The target is a bacterial four helix bundle protein: MKFEDLEVWKTSVELSILVYKQTKTLTDYGFKDQITRSALSIPSNIAEGFDRESNKETLYFLSVAKASCAELRTQIIIGEKVPFLNNEFSEYAKNETLKITTMLKALIRSRRSFN

The starting binder was this nanobody, numbered sequentially along its chain: EVQLVESGGGVVQPGGSLRLSCAASGFSLEFNPLYWYRQAAGIERELIASIKPVGRAYYADSVKGRFTISRDNSENTMYLQMNSLRAEDTGLYYCVKLKKGYTDIREIETHSHWGQGTLVTVSS

Co-folded model of the target and the binder:
Amino acid sequence: MKFEDLEVWKTSVELSILVYKQTKTLTDYGFKDQITRSALSIPSNIAEGFDRESNKETLYFLSVAKASCAELRTQIIIGEKVPFLNNEFSEYAKNETLKITTMLKALIRSRRSFN
Amino acid sequence: EVQLVESGGGVVQPGGSLRLSCAASGFSLEFNPLYWYRQAAGIERELIASIKPVGRAYYADSVKGRFTISRDNSENTMYLQMNSLRAEDTGLYYCVKLKKGYTDIREIETHSHWGQGTLVTVSS
């Protein structure tokens, strides 16, 4: 099974794309850099975890992806209220971070039964 | 005041093509997933296609390769290009949006906005 087949990977890639698009014109470069880094970290760590031979390493990278998702969710909430981010985008993106977290929790639980 | 207005249905011969439109108002198409459902006489409504904000599309196996979903965010309009139409494609076609705060497609039956539908008839 390739990581490109995972719904959680696809969803996090798509969310990353939208975060880049929605912050493209921001002049607050500190926020822009942090939120795009957090978004990109989610699918990157999922992919890296799936390339590992060790289940312990896989679980480590999946947990980093989940932590990055929480960081991204916090940044979306802040960005909406400043504001830096469109309200409708922020509502959609917050819902997507919850879906990603739920899928990562399920994937981590499933992987624990391997060892 | 969410409104969804379908158009573009009609009568077509097997193998023909139609393009359906769904004009949306009261929300931004850019950040809301939208769905195409169809209902043939005496059959339950069937999800046939959907499109996510980033543009990733889903298609039911019955239409995959023949139908293409798309949207124009500047016109706030979703489209369904239907090619190689068959008799079994006959039915009412609806565009559908989940109500604000709902994100699971299983909630669509009770927590959604539906258009009035546009009739597609494929007959020889």

Every structure and binding outcome here is a prediction from a modeled interface, and none was measured.

The first design made the swap P53->G in the binder's CDR2, where the proline rested against the target's Y92. Predicted affinity fell. Glycine only grazed target L18 and Y92, and other contacts slipped, including the salt bridge from binder K52 to target E14. Proline's rigid ring probably both supplied packing and steadied the loop.

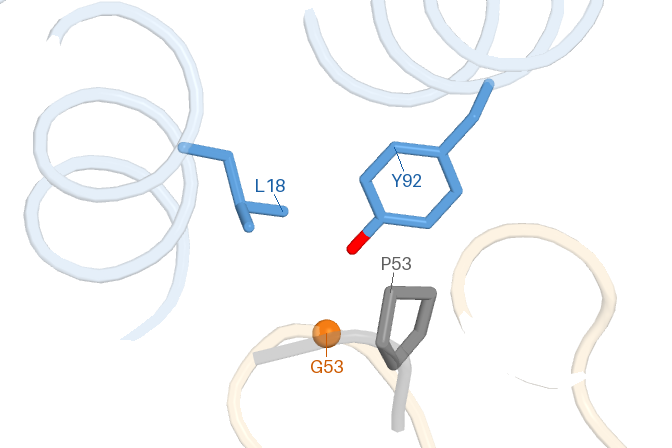
P53->G beside target L18 and Y92, with the old side chain in gray, the new one in orange and target residues in blue. Here and below, any dashes link polar atoms that lie close in one sampled model; the discussion ignores those that don't recur across predictions.

Next came F27->W/R56->Y. In CDR1, F27 had only brushed target E88, while R56 in CDR2 formed salt bridges with target E7 and E14 and lay against the like-charged K10. Predicted affinity was about the same, so the start remained the baseline. W27 found no lasting contact, and Y56 leaned on target E14. Hydrogen bonds to target E88 disappeared, but binder T103 picked up target Y92 and E96, so gains may have offset losses.

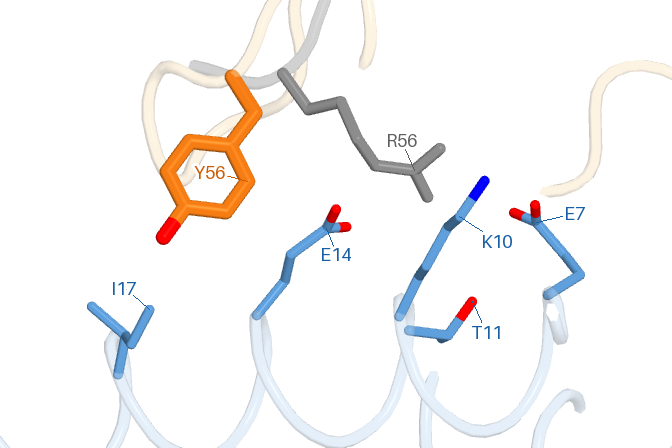
R56->Y with target E7, K10 and E14.

P33->L/P53->Y replaced the CDR1 and CDR2 prolines that both sat against target Y92. The pair was expected to hurt binding badly. The nanobody could not be placed reliably, leaving no contacts to interpret, though extra bulk or lost loop rigidity could be responsible.

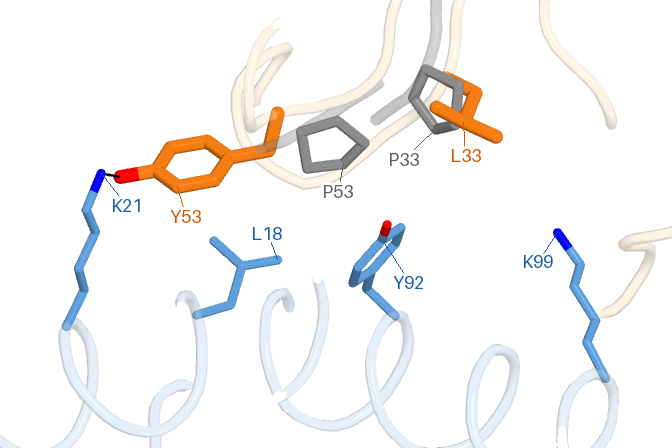
P33->L and P53->Y near target L18 and Y92.

On its own, P53->W put the largest side chain where the binder's proline met target Y92. Predicted affinity dropped sharply, and no dependable bound arrangement emerged. The space beside that tyrosine may be too tight for tryptophan.

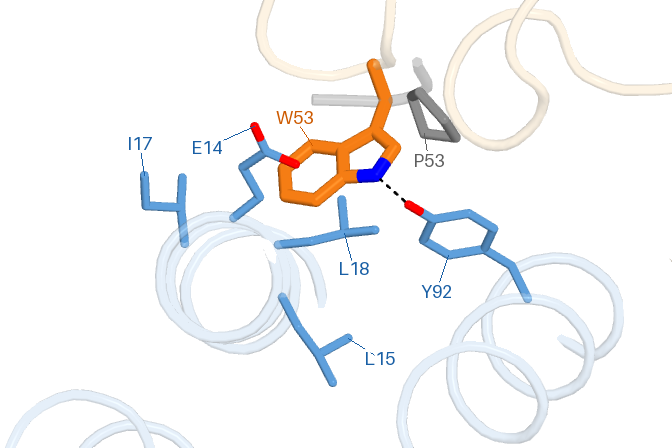
P53->W among target E14, L18 and Y92.

With P33->I/K52->E, the binder gave up a proline touching target Y92 and reversed the charge of the CDR2 lysine paired with target E14. This was expected to hurt. The modeled complex was too uncertain to show why, but a glutamate facing E14 would plausibly be repelled, and the isoleucine may have contributed.

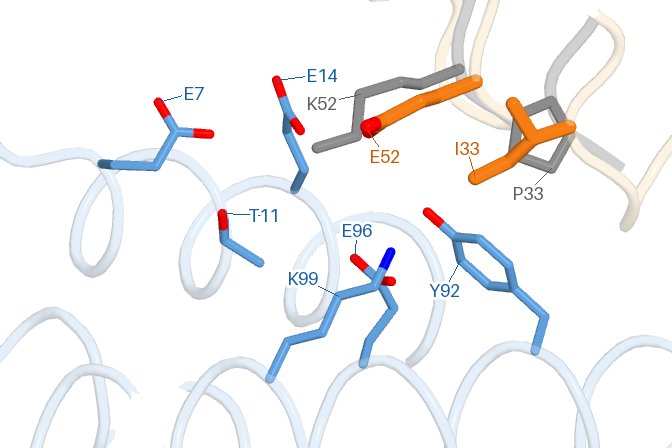
P33->I and K52->E with target E14, Y92 and E96.

V54->F enlarged a CDR2 valine that nestled against E14 and L18 on a target helix. A large fall in predicted affinity followed, with no trustworthy placement of the binder. A rigid aromatic ring was probably more than this patch could accommodate.

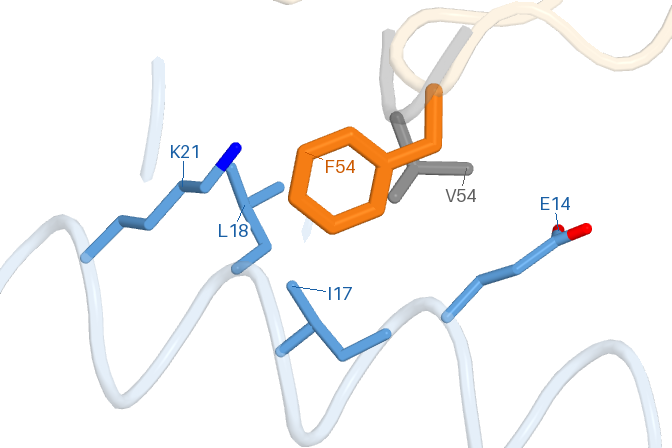
V54->F facing target E14, I17, L18 and K21.

Another design combined S28->N/S112->G. The binder's S28 hydrogen-bonded to target E88 through its backbone, and S112 in CDR3 had no regular partner. Predicted affinity held roughly level, and neither swap was kept. N28 made the same bond and G112 stayed out of contact, which fits a backbone interaction that depends little on the side chain.

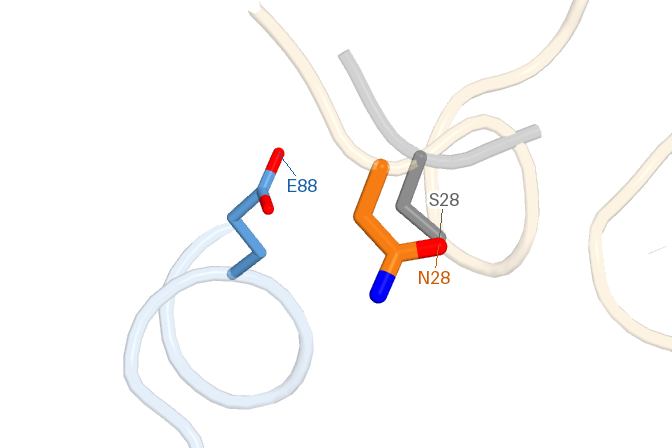
S28->N next to target E88.

K52->R kept the positive charge of the binder lysine that bridged to target E14, but changed its shape. Predicted affinity rose, and this design became the baseline. Arginine retained E14, added a salt bridge to target E96 and hydrogen-bonded to target Y92. Its longer reach and broad guanidinium group likely let it link the two helices, outweighing the nearby positive charge of target K99.

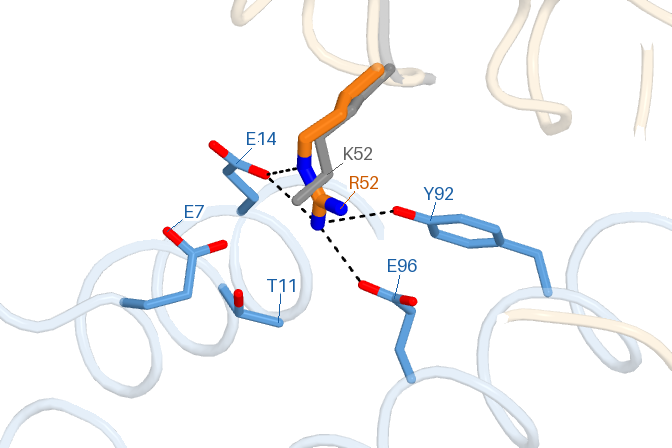
K52->R with target E14, Y92 and E96.

On that baseline, P53->W/R56->F placed aromatics where the binder had touched target Y92 and paired with target E7 and E14. The combination was expected to hurt severely, and it gave no credible bound structure. Tryptophan at 53 had already done similar damage alone, so the phenylalanine's share was unclear.

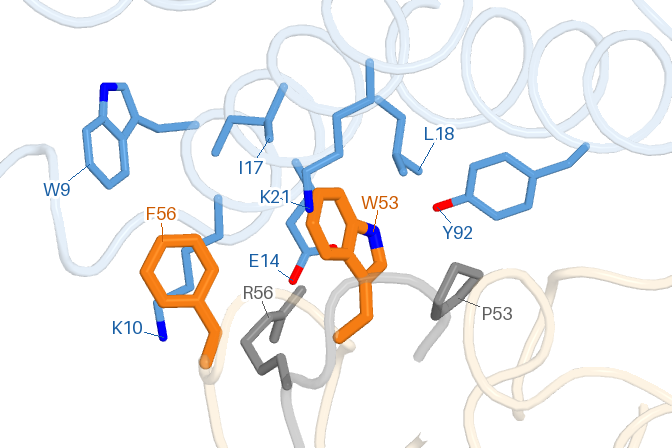
P53->W and R56->F near target K10, E14, L18 and Y92.

V54->L/R106->S lengthened the binder valine lying on target E14 and L18 and removed a CDR3 arginine that had no stable contact. The swaps were expected to help, and both were carried forward. L54 kept the valine's partners and also reached target I17, while S106 remained unengaged. A flexible leucine covering more of the hydrophobic patch is the likelier explanation, although neither swap was tested alone.

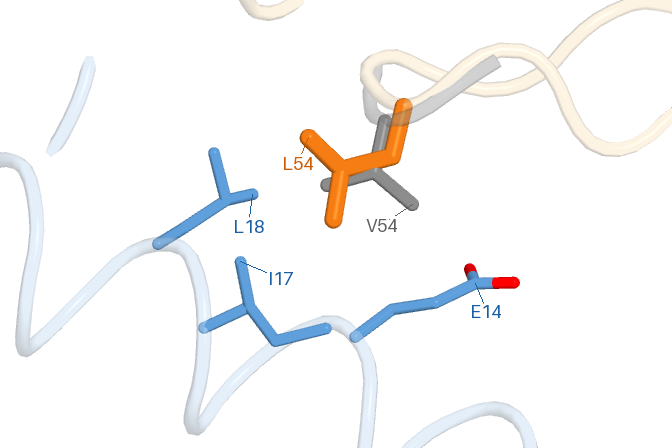
V54->L against target E14, I17 and L18.

R52->G/L54->N then removed the binder side chain spanning target E14, Y92 and E96, and made the residue over target I17 and L18 polar. Predicted affinity fell steeply. No reliable complex was available to inspect, but losing charge pairing and hydrophobic cover together would be a reasonable cause.

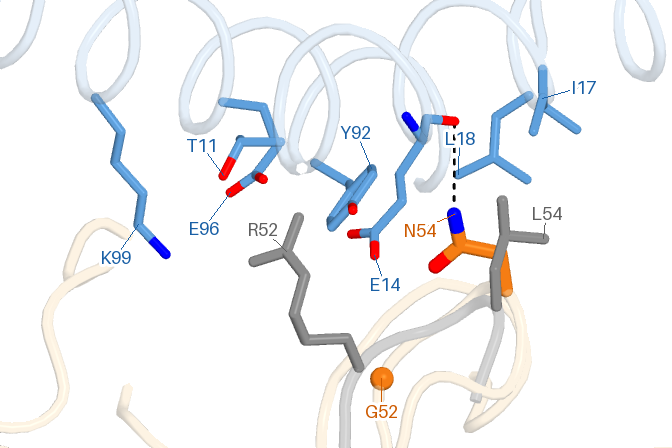
R52->G and L54->N with target E14, I17, L18, Y92 and E96.

In R52->A/P53->T, the same arginine was trimmed to a methyl group, and the neighboring proline on target Y92 became threonine. Here too, the predicted loss of affinity was large. T53 still lay against target L18 and Y92, but A52 scarcely reached E14, and binder P33 came away from Y92. Threonine's packing apparently could not make up for the missing salt bridges.

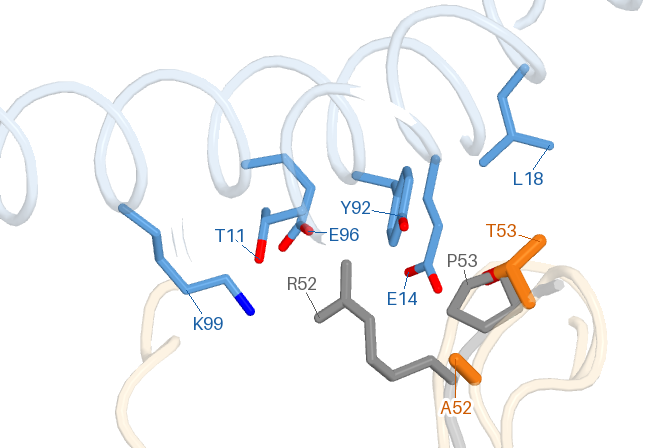
R52->A and P53->T beside target E14, L18, Y92 and E96.

The single swap R52->N put a short, neutral amide in place of the binder's link to target E14, Y92 and E96. It was expected to hurt a great deal. Asparagine managed only a hydrogen bond to E14, suggesting that polarity alone was insufficient and that this position needed length and positive charge.

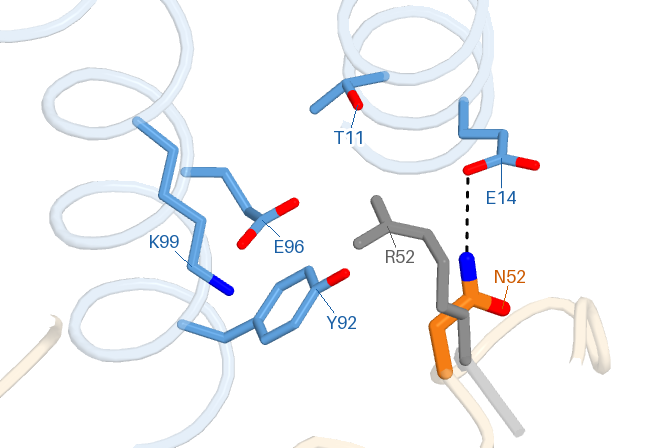
R52->N with target E14, Y92 and E96.

S28->K/R56->W changed the binder serine whose backbone held target E88 and the arginine paired with target E7 and E14. Predicted affinity plunged. K28 kept the backbone bond and added packing against E88, while W56 lay across target K10, V13 and E14. Meanwhile, binder R52 shifted toward target E7 and T11, abandoning Y92 and E96. That rearrangement, together with the loss of R56's salt bridges, may explain why this design fared so differently from the one carrying Y56.

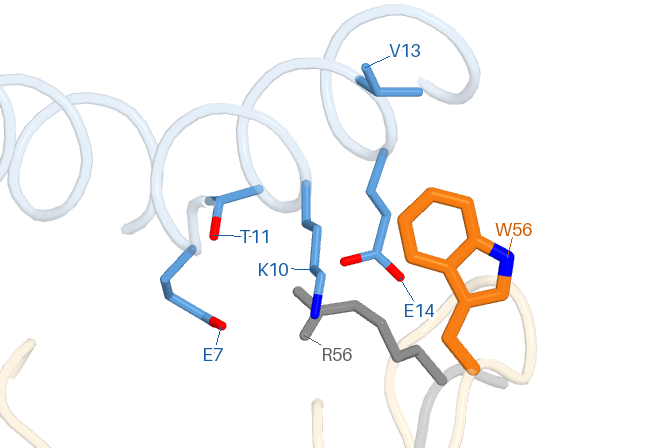
R56->W over target E7, K10, V13 and E14.

F31->T/R56->W paired the same replacement of R56 with a smaller residue at CDR1 position 31, where phenylalanine contacted target Q22, E88, F89 and Y92. The result was a far lower predicted affinity and no convincing placement. Removing the ring likely cost hydrophobic packing, but that effect could not be separated from the tryptophan's.

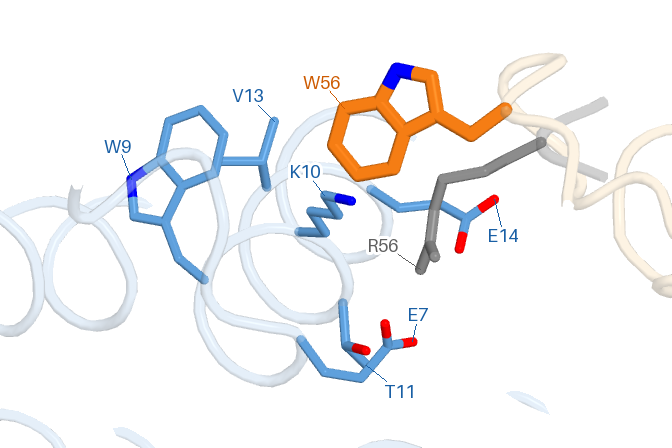
R56->W, from the F31->T/R56->W design, near target E7, K10 and E14.

S28->R/F31->L altered the binder serine at target E88 and exchanged the ring lying among target Q22, E88, F89 and Y92 for an aliphatic side chain. Predicted affinity went down. L31 kept most of those partners but lost Q22, and R28 only skimmed E88. Binder P33 and R52 also let go of target Y92. Leucine may have filled the site less fully, though the lost backbone bond at 28 could matter too.

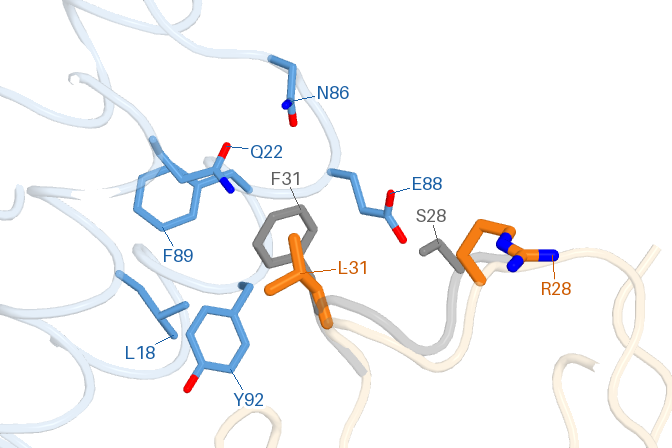
S28->R and F31->L with target Q22, E88, F89 and Y92.

P33->T/T103->Y replaced a binder proline touching target Y92 and a CDR3 threonine resting on target N95 and K99. Together they were expected to help, and the design became the baseline. T33 made no persistent contact, while Y103 kept N95 and K99 and extended to target L98. The ring's broader coverage of that helix probably drove the gain, but an effect of T33 on loop shape could not be excluded.

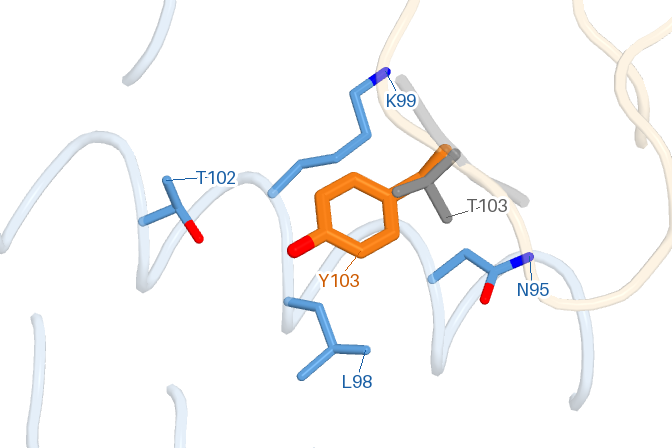
T103->Y against target N95, L98 and K99.

That design was the best overall, carrying P33->T/K52->R/V54->L/T103->Y/R106->S, with a confidently modeled interface and a predicted affinity far above the start's. Its sequence was: EVQLVESGGGVVQPGGSLRLSCAASGFSLEFNTLYWYRQAAGIERELIASIRPLGRAYYADSVKGRFTISRDNSENTMYLQMNSLRAEDTGLYYCVKLKKGYYDISEIETHSHWGQGTLVTVSS

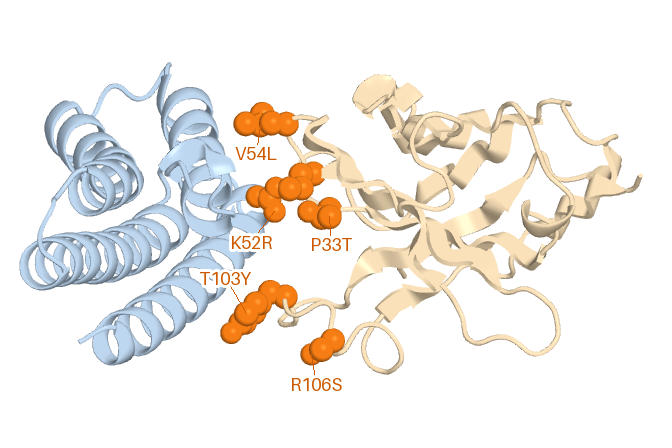
The whole final complex, with the target in pale blue, the binder in pale orange and the side chains that differ from the start as orange spheres.

Against this target, the predictions favor a binder that pairs long, positive side chains with the helices' glutamates and fits closely over the hydrophobic residues beside them. The clearest preference is for arginine at binder position 52, reaching target E14, Y92 and E96. Next to it, they favor a compact proline at 53 against Y92 and a medium aliphatic residue such as leucine at 54 over I17 and L18. Arginine at 56 suits target E7 and E14, although tyrosine was tolerated in one pairing.

Outside CDR2, the favored binder keeps phenylalanine at 31 against target F89 and Y92, holds target E88 through the backbone at 28, and lays a tyrosine at 103 along target N95, L98 and K99. Its K100 and G101 also meet target E91, and proline at 33 appears dispensable. The predictions argue against short, neutral or acidic residues at 52, glycine at 53, and aromatic bulk at 53 or 54. Less firmly, because those swaps came in pairs, they also disfavor tryptophan at 56, a polar residue at 54 and a smaller side chain at 31.